Mutational analysis of a minibinder against a type I restriction modification DNA specificity domain

The target was a type I restriction modification DNA specificity domain-containing protein from the Terrabacteria group.

Target sequence: MSLRSHSDQPARGCYCAGRQIHPPAYAVPKRKVQSDALPNAPAWEQRKLSELYRLNNERNVNREFGYDRTLSIATMTFSGGNGASDDSLDIYKVIRVGDIAFEGHTNKEHAYGRFVLNDADNGLMSPRFTCLRPIVEQRYSFWKYYIPYERTMRPILVNATKSGTMMNELVVDDLMNESILVPRLLEQERIGSILSCLDNLITLHQRKHQRGQNGASPLFI

Starting binder sequence: MARPLTEAEIEELLDILEQLLEAESEEERAKAIGRLFDFHIANPDVAFTSDEVARRIEERLRRR

Computed backbone of the complex, before any changes:
């Protein structure tokens, strides 16, 4: 089986009537050296997705993971081995912490599907779903929430999917030519720290509301 | 280099965080998270720790 269909089409996807007069989404800045030298260099910049991720085709060939490590990509929770037999586990994809998987369902929050970050543990996923692996350092507490962010991802995914009524098929080569606004690592760290704090505060808030005790703030006692 | 938040920026951030805590659906939560991203895009390199977040939102809710 040949997988060289993408290698046979150099630069074809870069041009259409809609190709911008300038390719600003992934163009190298004209004054890169100057921006690197400035103390107030932009915290956010456009980066090509191919600079951030690679296609992950790692398979469980050595049976590193057993049946109990199969993840549901929609929730990124372990499903207790639903749908897998021991005989087929070596063809499953390995999805490691920080990898993202494409969930193609359309719903009111995600018009063209979404990526879900594995923040659970290393495990297995169905080989029919696309998995991407970071190739640069990331803060996962930030990317867990940012990679499915509809305002950023909808314009990207509309150009990178073949849409059906309820299900979107990801076209990886088209995705890899798109660009995304990305904060530098320190900014990811700051935002991710706030998001982690909120996870704790939400837990405390729900517990205090459920108990209904003492009239203390539901966020804090 | 981090800069301190202004009082207006602190109040906006706390409004966003309160919206997140009060969200009752995935849709409401996603909207509030999006506001947080928009805040940081508009106000990069601000200094605000998770301990400071927790303290400030607790103070705000006690005044209500």
């Amino acid at each position: 089986m040949s997988l060289r269909s993408h290698s046979d089409q150099p630069a074809r996807g870069c041009y259409c009537a809609g190709r911008q007069i300038h390719p600003p989404a992934y163009a190298v800045p004209k004054r890169k050296v100057q921006s690197d030298a400035l103390p107030n260099a932009p915290a956010w910049e456009q980066r090509k997705l191919s600079e951030l991720y690679r296609l992950n085709n790692e398979r469980n060939v050595n049976r590193e993971f057993g049946y109990d490590r199969t993840l549901s990509i929609a929730t990124m929770t372990f499903s207790g081995g639903n749908g897998a037999s021991d005989d087929s586990l070596d063809i499953y994809k390995v999805i490691r912490v920080g990898d993202i998987a494409f969930e193609g369902h359309t719903n009111k929050e995600h018009a063209y599907g979404r990526f879900v970050l594995n923040d659970a543990d290393n495990g297995l996923m169905s080989p029919r779903f696309t998995c991407l692996r970071p190739i640069v350092e990331q803060r996962y507490s930030f990317w867990k929430y940012y990679i499915p962010y509809e305002r950023t991802m909808r314009p990207i995914l509309v150009n990178a999917t073949k849409s059906g009524t309820m299900m979107n098929e990801l076209v990886v080569d088209d995705l890899m030519n798109e660009s995304i606004l990305v904060p530098r690592l320190l900014e990811q760290e700051r935002i991710g720290s706030i998001l982690s704090c909120l996870d704790n505060l939400i837990t405390l808030h729900q517990r205090k509301h459920q108990r209904g005790q003492n009239g203390a703030s539901p966020l804090f006692i | 280099m981090a800069r301190p938040l202004t009082e207006a920026e602190i109040e906006e951030l706390l409004d966003i965080l309160e919206q997140l805590l009060e969200a009752e659906s995935e849709e409401e939560r996603a909207k509030a998270i999006g506001r947080l991203f928009d805040f940081h895009i508009a106000n990069p390199d601000v200094a605000f720790t998770s301990d400071e977040v927790a303290r400030r939102i607790e103070e705000r809710l006690r005044r209500r």

None of the binders described here was made or assayed; their structures and binding effects are all predictions.

1. The mutation L5P replaced a binder loop leucine that had no persistent contact with the target. Predicted binding was improved, and this mutant became the incumbent, the design against which the next would be judged. Pro5 made no lasting contact either, but the binder shifted: its Leu17 reached target Ile194, while its Ser50 lost a hydrogen bond to target Ser193. Proline may have acted indirectly by stiffening the loop.

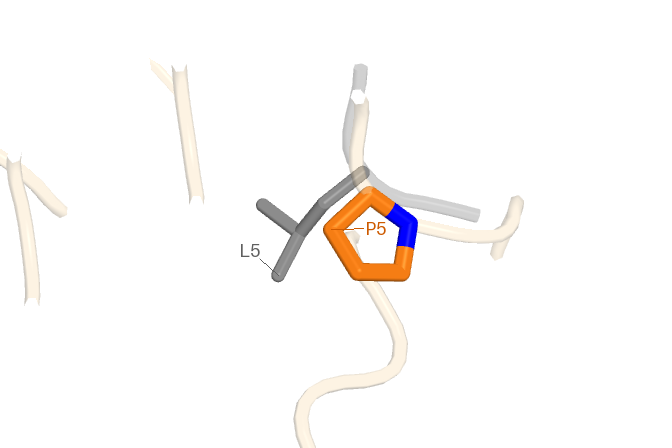
The L5P site, with no target residue near enough to draw; close-ups show old side chains in gray, new ones in orange and target residues in blue. Dashes in these pictures mark polar contacts in a single prediction; the text goes by what most predictions agree on, which may be fewer bonds.

2. L36F, D45Q and A54G were introduced together. Binder Leu36, in helix 2, had rested on target Leu195, and Ala54, in helix 3, had grazed target Cys197 and Leu201. The loop residue Asp45 had formed salt bridges with target Arg184 and Arg190 and a backbone hydrogen bond to Glu187, whose like charge lay nearby. The combination was predicted to be beneficial and was carried forward. In a different pose, Phe36 covered target Ile191 and Leu195, Gln45 lightly touched target Pro42 and Ala43, and Gly54 had no stable partner. The salt bridges were apparently dispensable, although this mutant alone could not apportion the gain.

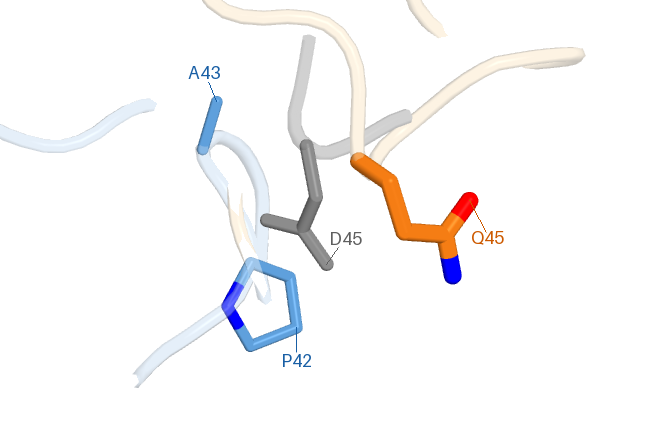
D45Q beside target Pro42 and Ala43, with the old binder superimposed on the new pose.

3. The next mutant combined A2L, E26W and D38W. Binder Ala2 had lain against target Pro39, pairing its backbone with Ala41. In helix 2, Glu26 had lacked a regular partner, whereas Asp38 had hydrogen-bonded to target Tyr149 and formed a salt bridge with Arg151. This was a far poorer predicted binder and was discarded. Trp26 met target Lys108 and Glu109, but Leu2 only brushed target Arg190 and Trp38 held no contact. The lost backbone pairing and polar anchor probably outweighed the new packing.

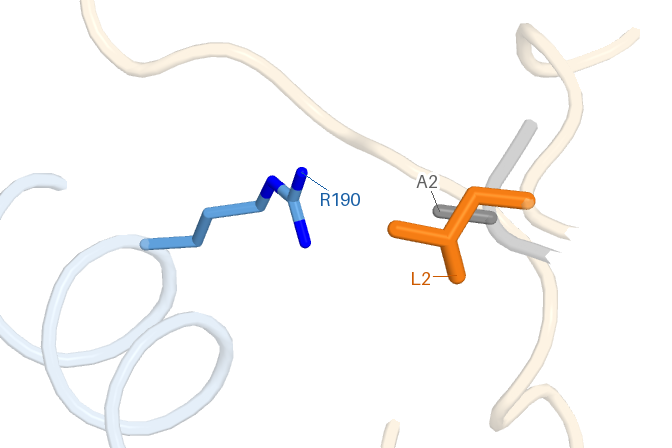
A2L near target Arg190, with the old binder overlaid on the new pose.

4. F36L and G54A restored two starting residues, replacing the binder phenylalanine on target Ile191 and Leu195 and a glycine without steady contacts. The reversion was predicted to be neutral, and the incumbent stayed. Leu36 touched the same residues only lightly, and Ala54 grazed target Arg190. Since this mutant retained D45Q, that mutation was the likely source of the gain in mutant 2, perhaps because it removed an acid from beside target Glu187.

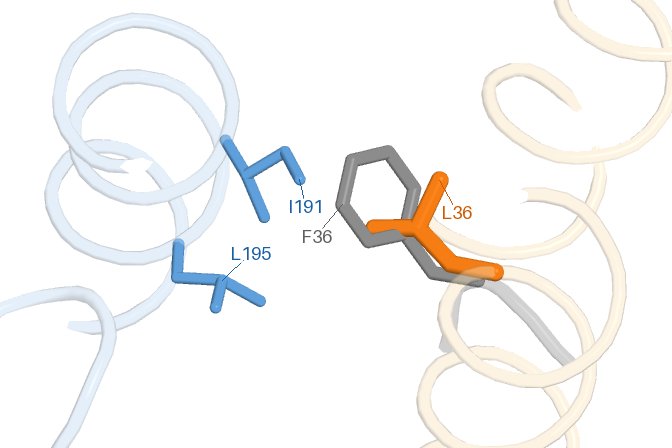
F36L with target Ile191 and Leu195.

5. P5L, E26D and F48E followed. Neither binder Pro5 nor Glu26 had engaged the target consistently, but the loop residue Phe48 had packed against target Arg190, Ile191 and Ile194, with backbone hydrogen bonds to Glu187 and Arg190. Predicted binding was greatly reduced, so the mutations were dropped. The binder adopted another pose, with Glu48 scarcely reaching target Arg190, Asp26 near the like-charged target Glu109, and Leu5 still free. A carboxylate plausibly suited the hydrophobic site of Phe48 poorly, though losing the favorable proline may also have mattered.

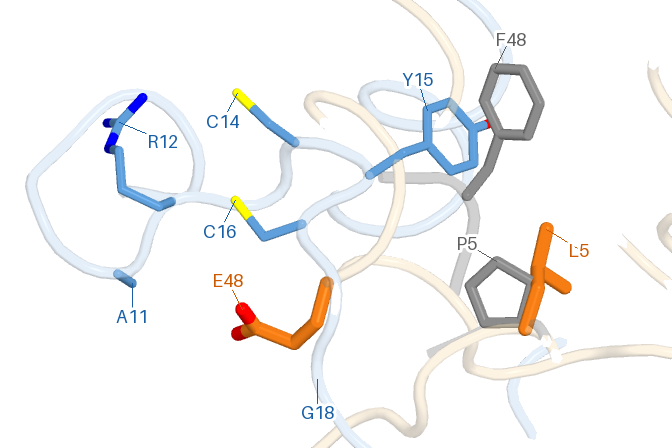
F48E and P5L with target Ala11, Arg12, Cys14, Tyr15, Cys16 and Gly18, the old binder superimposed on the new pose.

6. L17W and L20F altered binder helix 1, where Leu17 had contacted target Ile194 and Leu198, and Leu20 target Leu198 and Ile202. E58I replaced an unengaged glutamate in helix 3. The mutant was expected to be a weaker binder and was not kept. Both aromatics retained the leucines' partners, Trp17 added target Leu195, and Ile58 grazed target Cys197. However, binder Phe37 lost target Leu195, and binder Arg29 its salt bridge to target Asp199. The larger rings may have displaced their neighbors along the target helix.

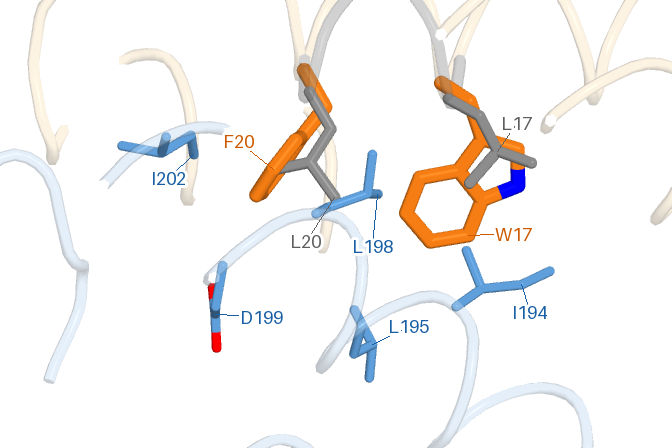
L17W and L20F against target Ile194, Leu195, Leu198, Asp199 and Ile202.

7. A2L was paired with E26K, exchanging the binder alanine held by target Pro39 and Ala41 and the glutamate with no regular partner. The pair was predicted to be deleterious and was set aside. Leu2 merely skimmed target Pro39, Ala43 and Arg190, Lys26 found no partner, and the binder shifted. As in mutant 3, the backbone bond to target Ala41 disappeared, suggesting that a small side chain lets the two backbones meet, although A2L was never examined alone.

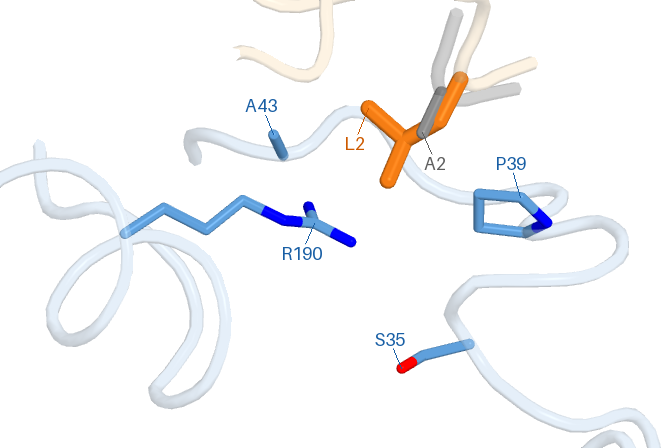
A2L near target Ser35, Pro39, Ala43 and Arg190, with the old binder overlaid on the new pose.

8. M1P and A47S changed binder Met1, which had leaned on target Asn40, and the loop residue Ala47, which had lightly touched target Leu38, Ala43 and Glu187. They were expected to enhance affinity, and the mutant became the incumbent. Pro1 kept the Asn40 contact, while Ser47 hydrogen-bonded to target Arg184 and Glu187. Binder Thr49 gained a hydrogen bond to target Arg184, and binder Ser50 a backbone bond to target Arg190, although Phe48 lost its packing. A small hydroxyl side chain probably suited this charged patch, but the two mutations were not separated.

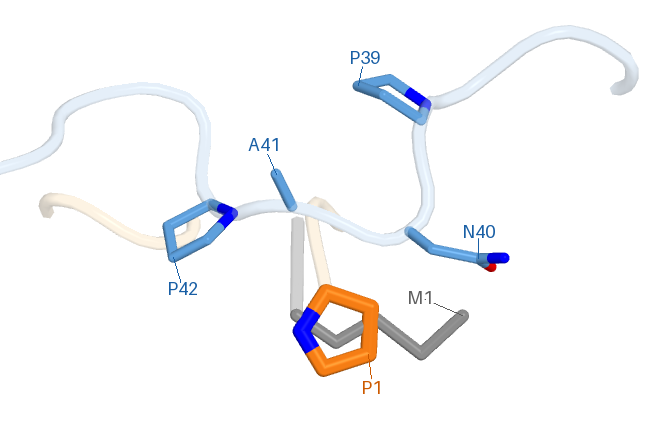
M1P with target Pro39, Asn40, Ala41 and Pro42.

9. T49E replaced the binder threonine that had hydrogen-bonded to target Arg184, rested on Leu186 and Glu187, and bonded through its backbone to Arg190. Predicted binding was reduced, and threonine was retained. Glu49 preserved the Leu186 contact and the backbone bond, but brought its charge close to target Glu187, and neither it nor binder Ser47 bonded to target Arg184. Repulsion was a likely cause, which a new salt bridge from binder Asp51 to target Arg190 did not offset.

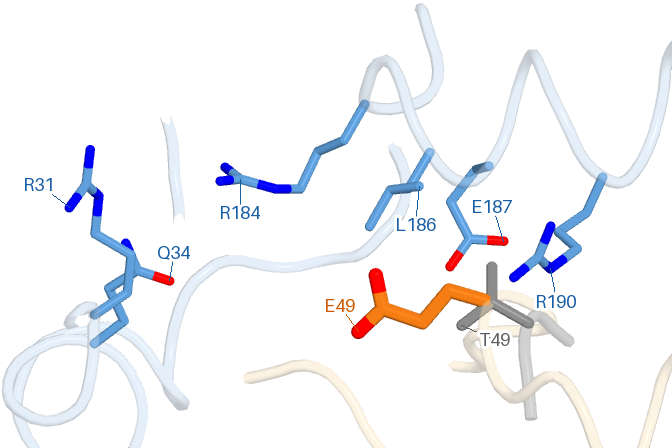
T49E among target Arg184, Leu186, Glu187 and Arg190.

10. R3Y altered a binder loop arginine that had only brushed target Leu38. Predicted binding was essentially unchanged, leaving the incumbent in place. Tyr3 made the same marginal contact, so the position seemed to contribute little. A shift in pose broke the salt bridge between binder Arg29 and target Asp199, suggesting that this bond was not essential.

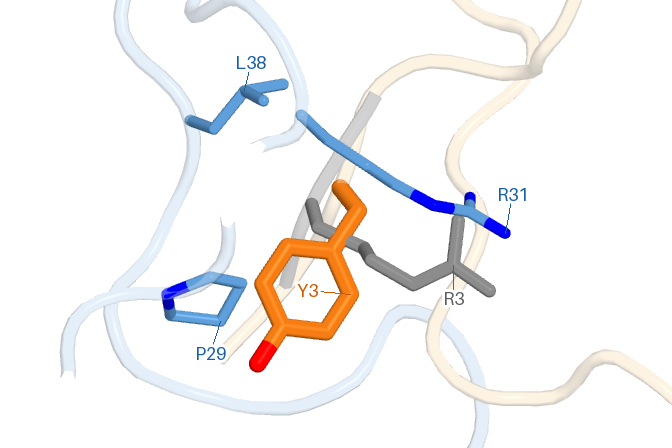
R3Y near target Pro29, Arg31 and Leu38.

11. P1Q exchanged the binder's terminal proline, which had sat against target Asn40. The mutation was predicted to be neutral and was not adopted. Gln1 met Asn40 as methionine and proline had, implying a tolerant position and hinting that Ser47 mattered more in mutant 8.

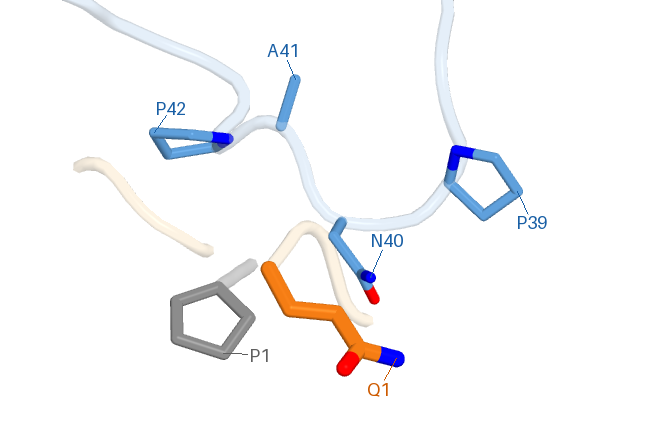
P1Q beside target Pro39, Asn40, Ala41 and Pro42.

12. R3Y was combined with I41N and F48L. Binder Arg3 had grazed target Leu38; Ile41, in helix 2, had packed against target Trp44 and Leu181; and Phe48 had made backbone bonds to target Glu187 and Arg190. The mutant was expected to be a much weaker binder and was rejected. In a changed pose, Asn41 only skimmed target Tyr149, Leu48 skimmed target Ile194, and Tyr3 was unengaged. With R3Y neutral by itself, the polar amide at a hydrophobic site was a plausible cause, though F48L could not be excluded.

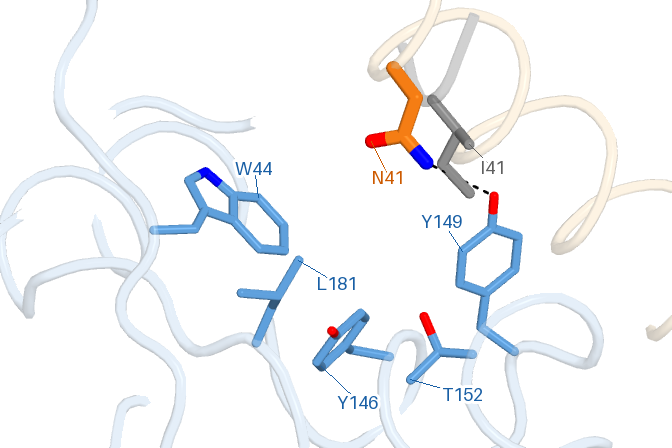
I41N with target Trp44, Tyr146, Tyr149, Thr152 and Leu181.

13. S50N changed the binder loop serine whose backbone had hydrogen-bonded to target Arg190. It was expected to reduce affinity and was not carried forward. Asn50 had no lasting contact, and the binder shifted, losing its salt bridge to target Asp199. Because the bond to Arg190 involved the main chain, asparagine may have acted by altering the loop's shape.

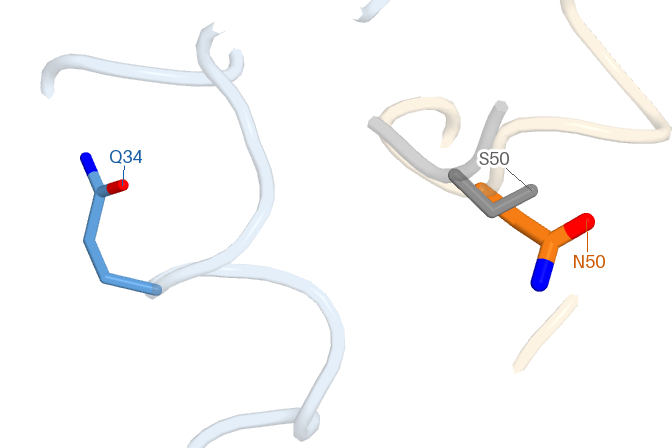
S50N near target Gln34.

14. D38M was introduced with S50N. Binder Asp38 had bonded to target Tyr149 and Arg151, and Ser50 to target Arg190. This mutant was a poorer predicted binder than the incumbent, which remained. Met38 lay against Arg151 and made a backbone bond to Tyr149 but could form no salt bridge, while Asn50 barely reached Arg190. Binder Ser47 and Thr49 both lost target Arg184. Since S50N alone was predicted to be deleterious, the methionine's own effect was uncertain.

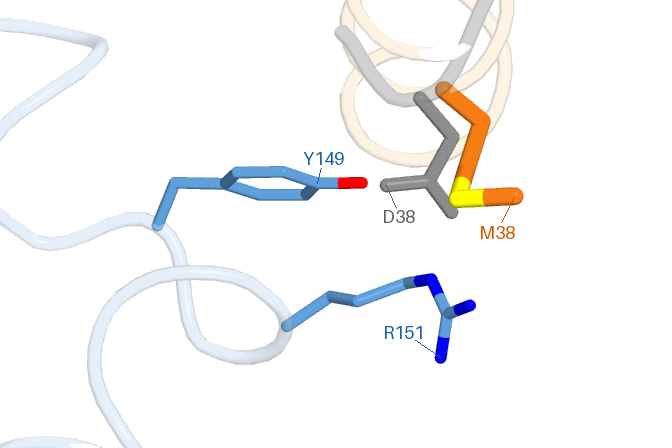
D38M with target Tyr149 and Arg151.

15. H40N and Q45N replaced binder His40, in helix 2 against target Trp44 and Ile191, and Gln45, which had rested on target Pro42. Together they were predicted to be deleterious, and neither was kept. The pose changed, with Asn40 retaining only Ile191 and Asn45 hydrogen-bonding to target Arg184, Arg190 and, through its backbone, Glu187. These had been the partners of the original Asp45, so a short side chain here may have favored a less suitable arrangement. Losing target Trp44 may also have contributed.

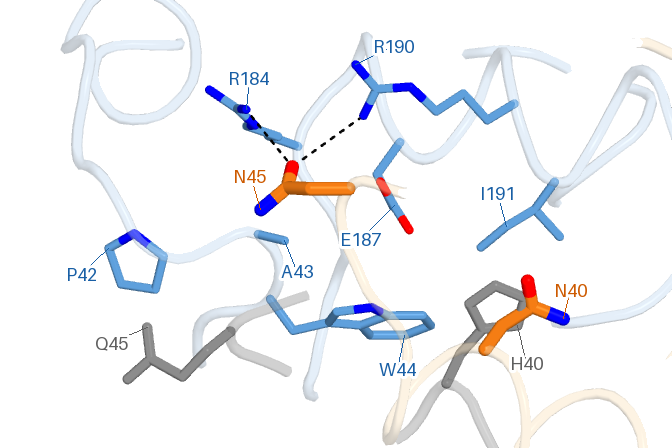
H40N and Q45N among target Pro42, Ala43, Trp44, Arg184, Glu187, Arg190 and Ile191.

16. R29K, H40T and F48L were made together. Binder Arg29, in helix 2, had formed a salt bridge with target Asp199 and touched Ile202. His40 had contacted target Trp44 and Ile191, and the Phe48 backbone target Glu187 and Arg190. The result was a better predicted binder and became the incumbent. Lys29 kept both partners and also packed against Asp199, Thr40 kept Trp44, and Leu48 preserved the backbone bonds. Binder Phe37 gained target Trp44, and binder Leu21 target Leu201, although Ser47 lost target Arg184. Smaller side chains may have allowed closer seating, but no single mutation could be credited. The tolerance of Leu48 here further implicated I41N in mutant 12.

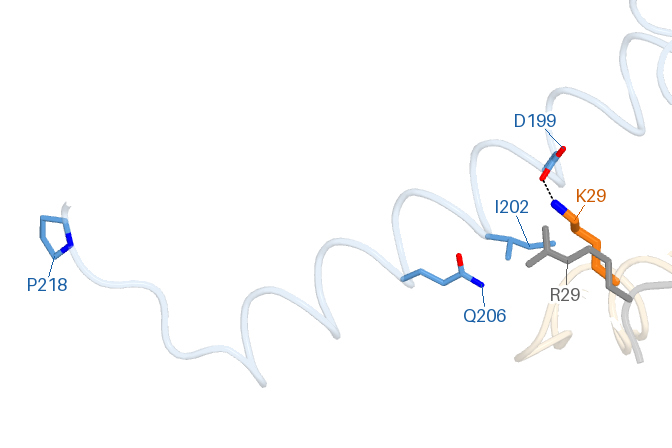
R29K with target Asp199, Ile202, Gln206 and Pro218.

17. T49D replaced binder Thr49, which had lain against target Leu186 and Glu187 with a backbone bond to Arg190. Predicted binding was sharply reduced, and the mutation was discarded. Asp49 made no persistent contact. As the binder shifted, its Leu48 and Val53 met target Ile194, but its Ala2 left target Pro39 and its Lys29 stopped packing against target Asp199 and Ile202. As with T49E, an acid beside target Glu187 was probably unfavorable.

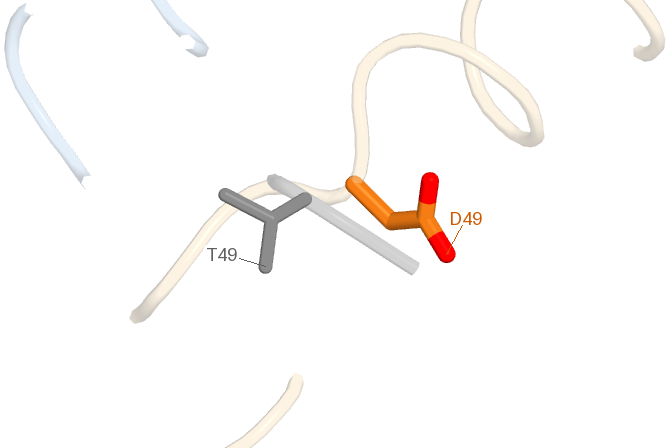
The T49D site, with the old binder superimposed on the new pose and no target residue near enough to draw.

The best design overall was mutant 16, carrying M1P, L5P, R29K, L36F, H40T, D45Q, A47S, F48L and A54G. It was a far better predicted binder than the starting design, and its interface was modelled with confidence.

Final binder sequence: PARPPTEAEIEELLDILEQLLEAESEEEKAKAIGRFFDFTIANPQVSLTSDEVGRRIEERLRRR

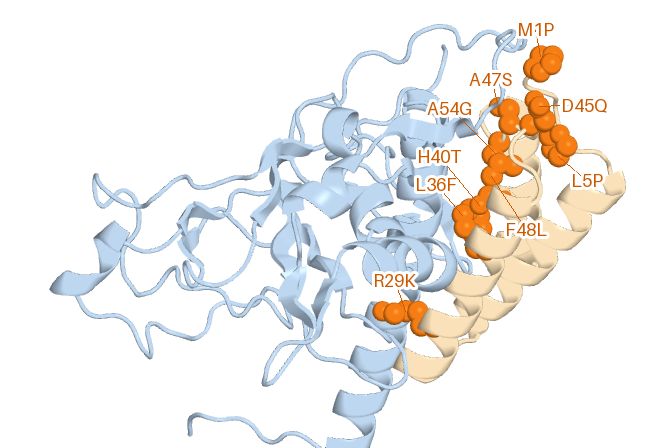
The final complex, with the target in pale blue, the binder in pale orange and side chains differing from the start as orange spheres.

The predictions favored a hydrophobic core. Binder Phe37 and Ile41 covered the aromatic region around target Trp44, Tyr146 and Tyr149, flanked by Ile33 and Thr40. Binder Leu17, Leu20, Leu21, Ile57, Leu61 and either phenylalanine or leucine at 36 lined the target helix from Ile191 to Ile202. At the margins, the favored design placed a basic residue at 29 against target Asp199, an aspartate at 38 against target Tyr149 and Arg151, and a small alanine at 2 for backbone pairing with the target loop. Near target Glu187 and Arg190, the predictions favored an uncharged binder loop, with Gln45, Ser47, a hydrophobic residue at 48, Thr49 and Ser50. Proline was preferred at binder position 5, while positions 1 and 3 tolerated the changes tried. The clearest features to avoid were an acid at binder position 49 and asparagine at 50. Acids at 45 or 48, asparagine at 41 or 45, leucine at 2 and aromatics at 17 and 20 also appeared unfavorable, on less direct evidence.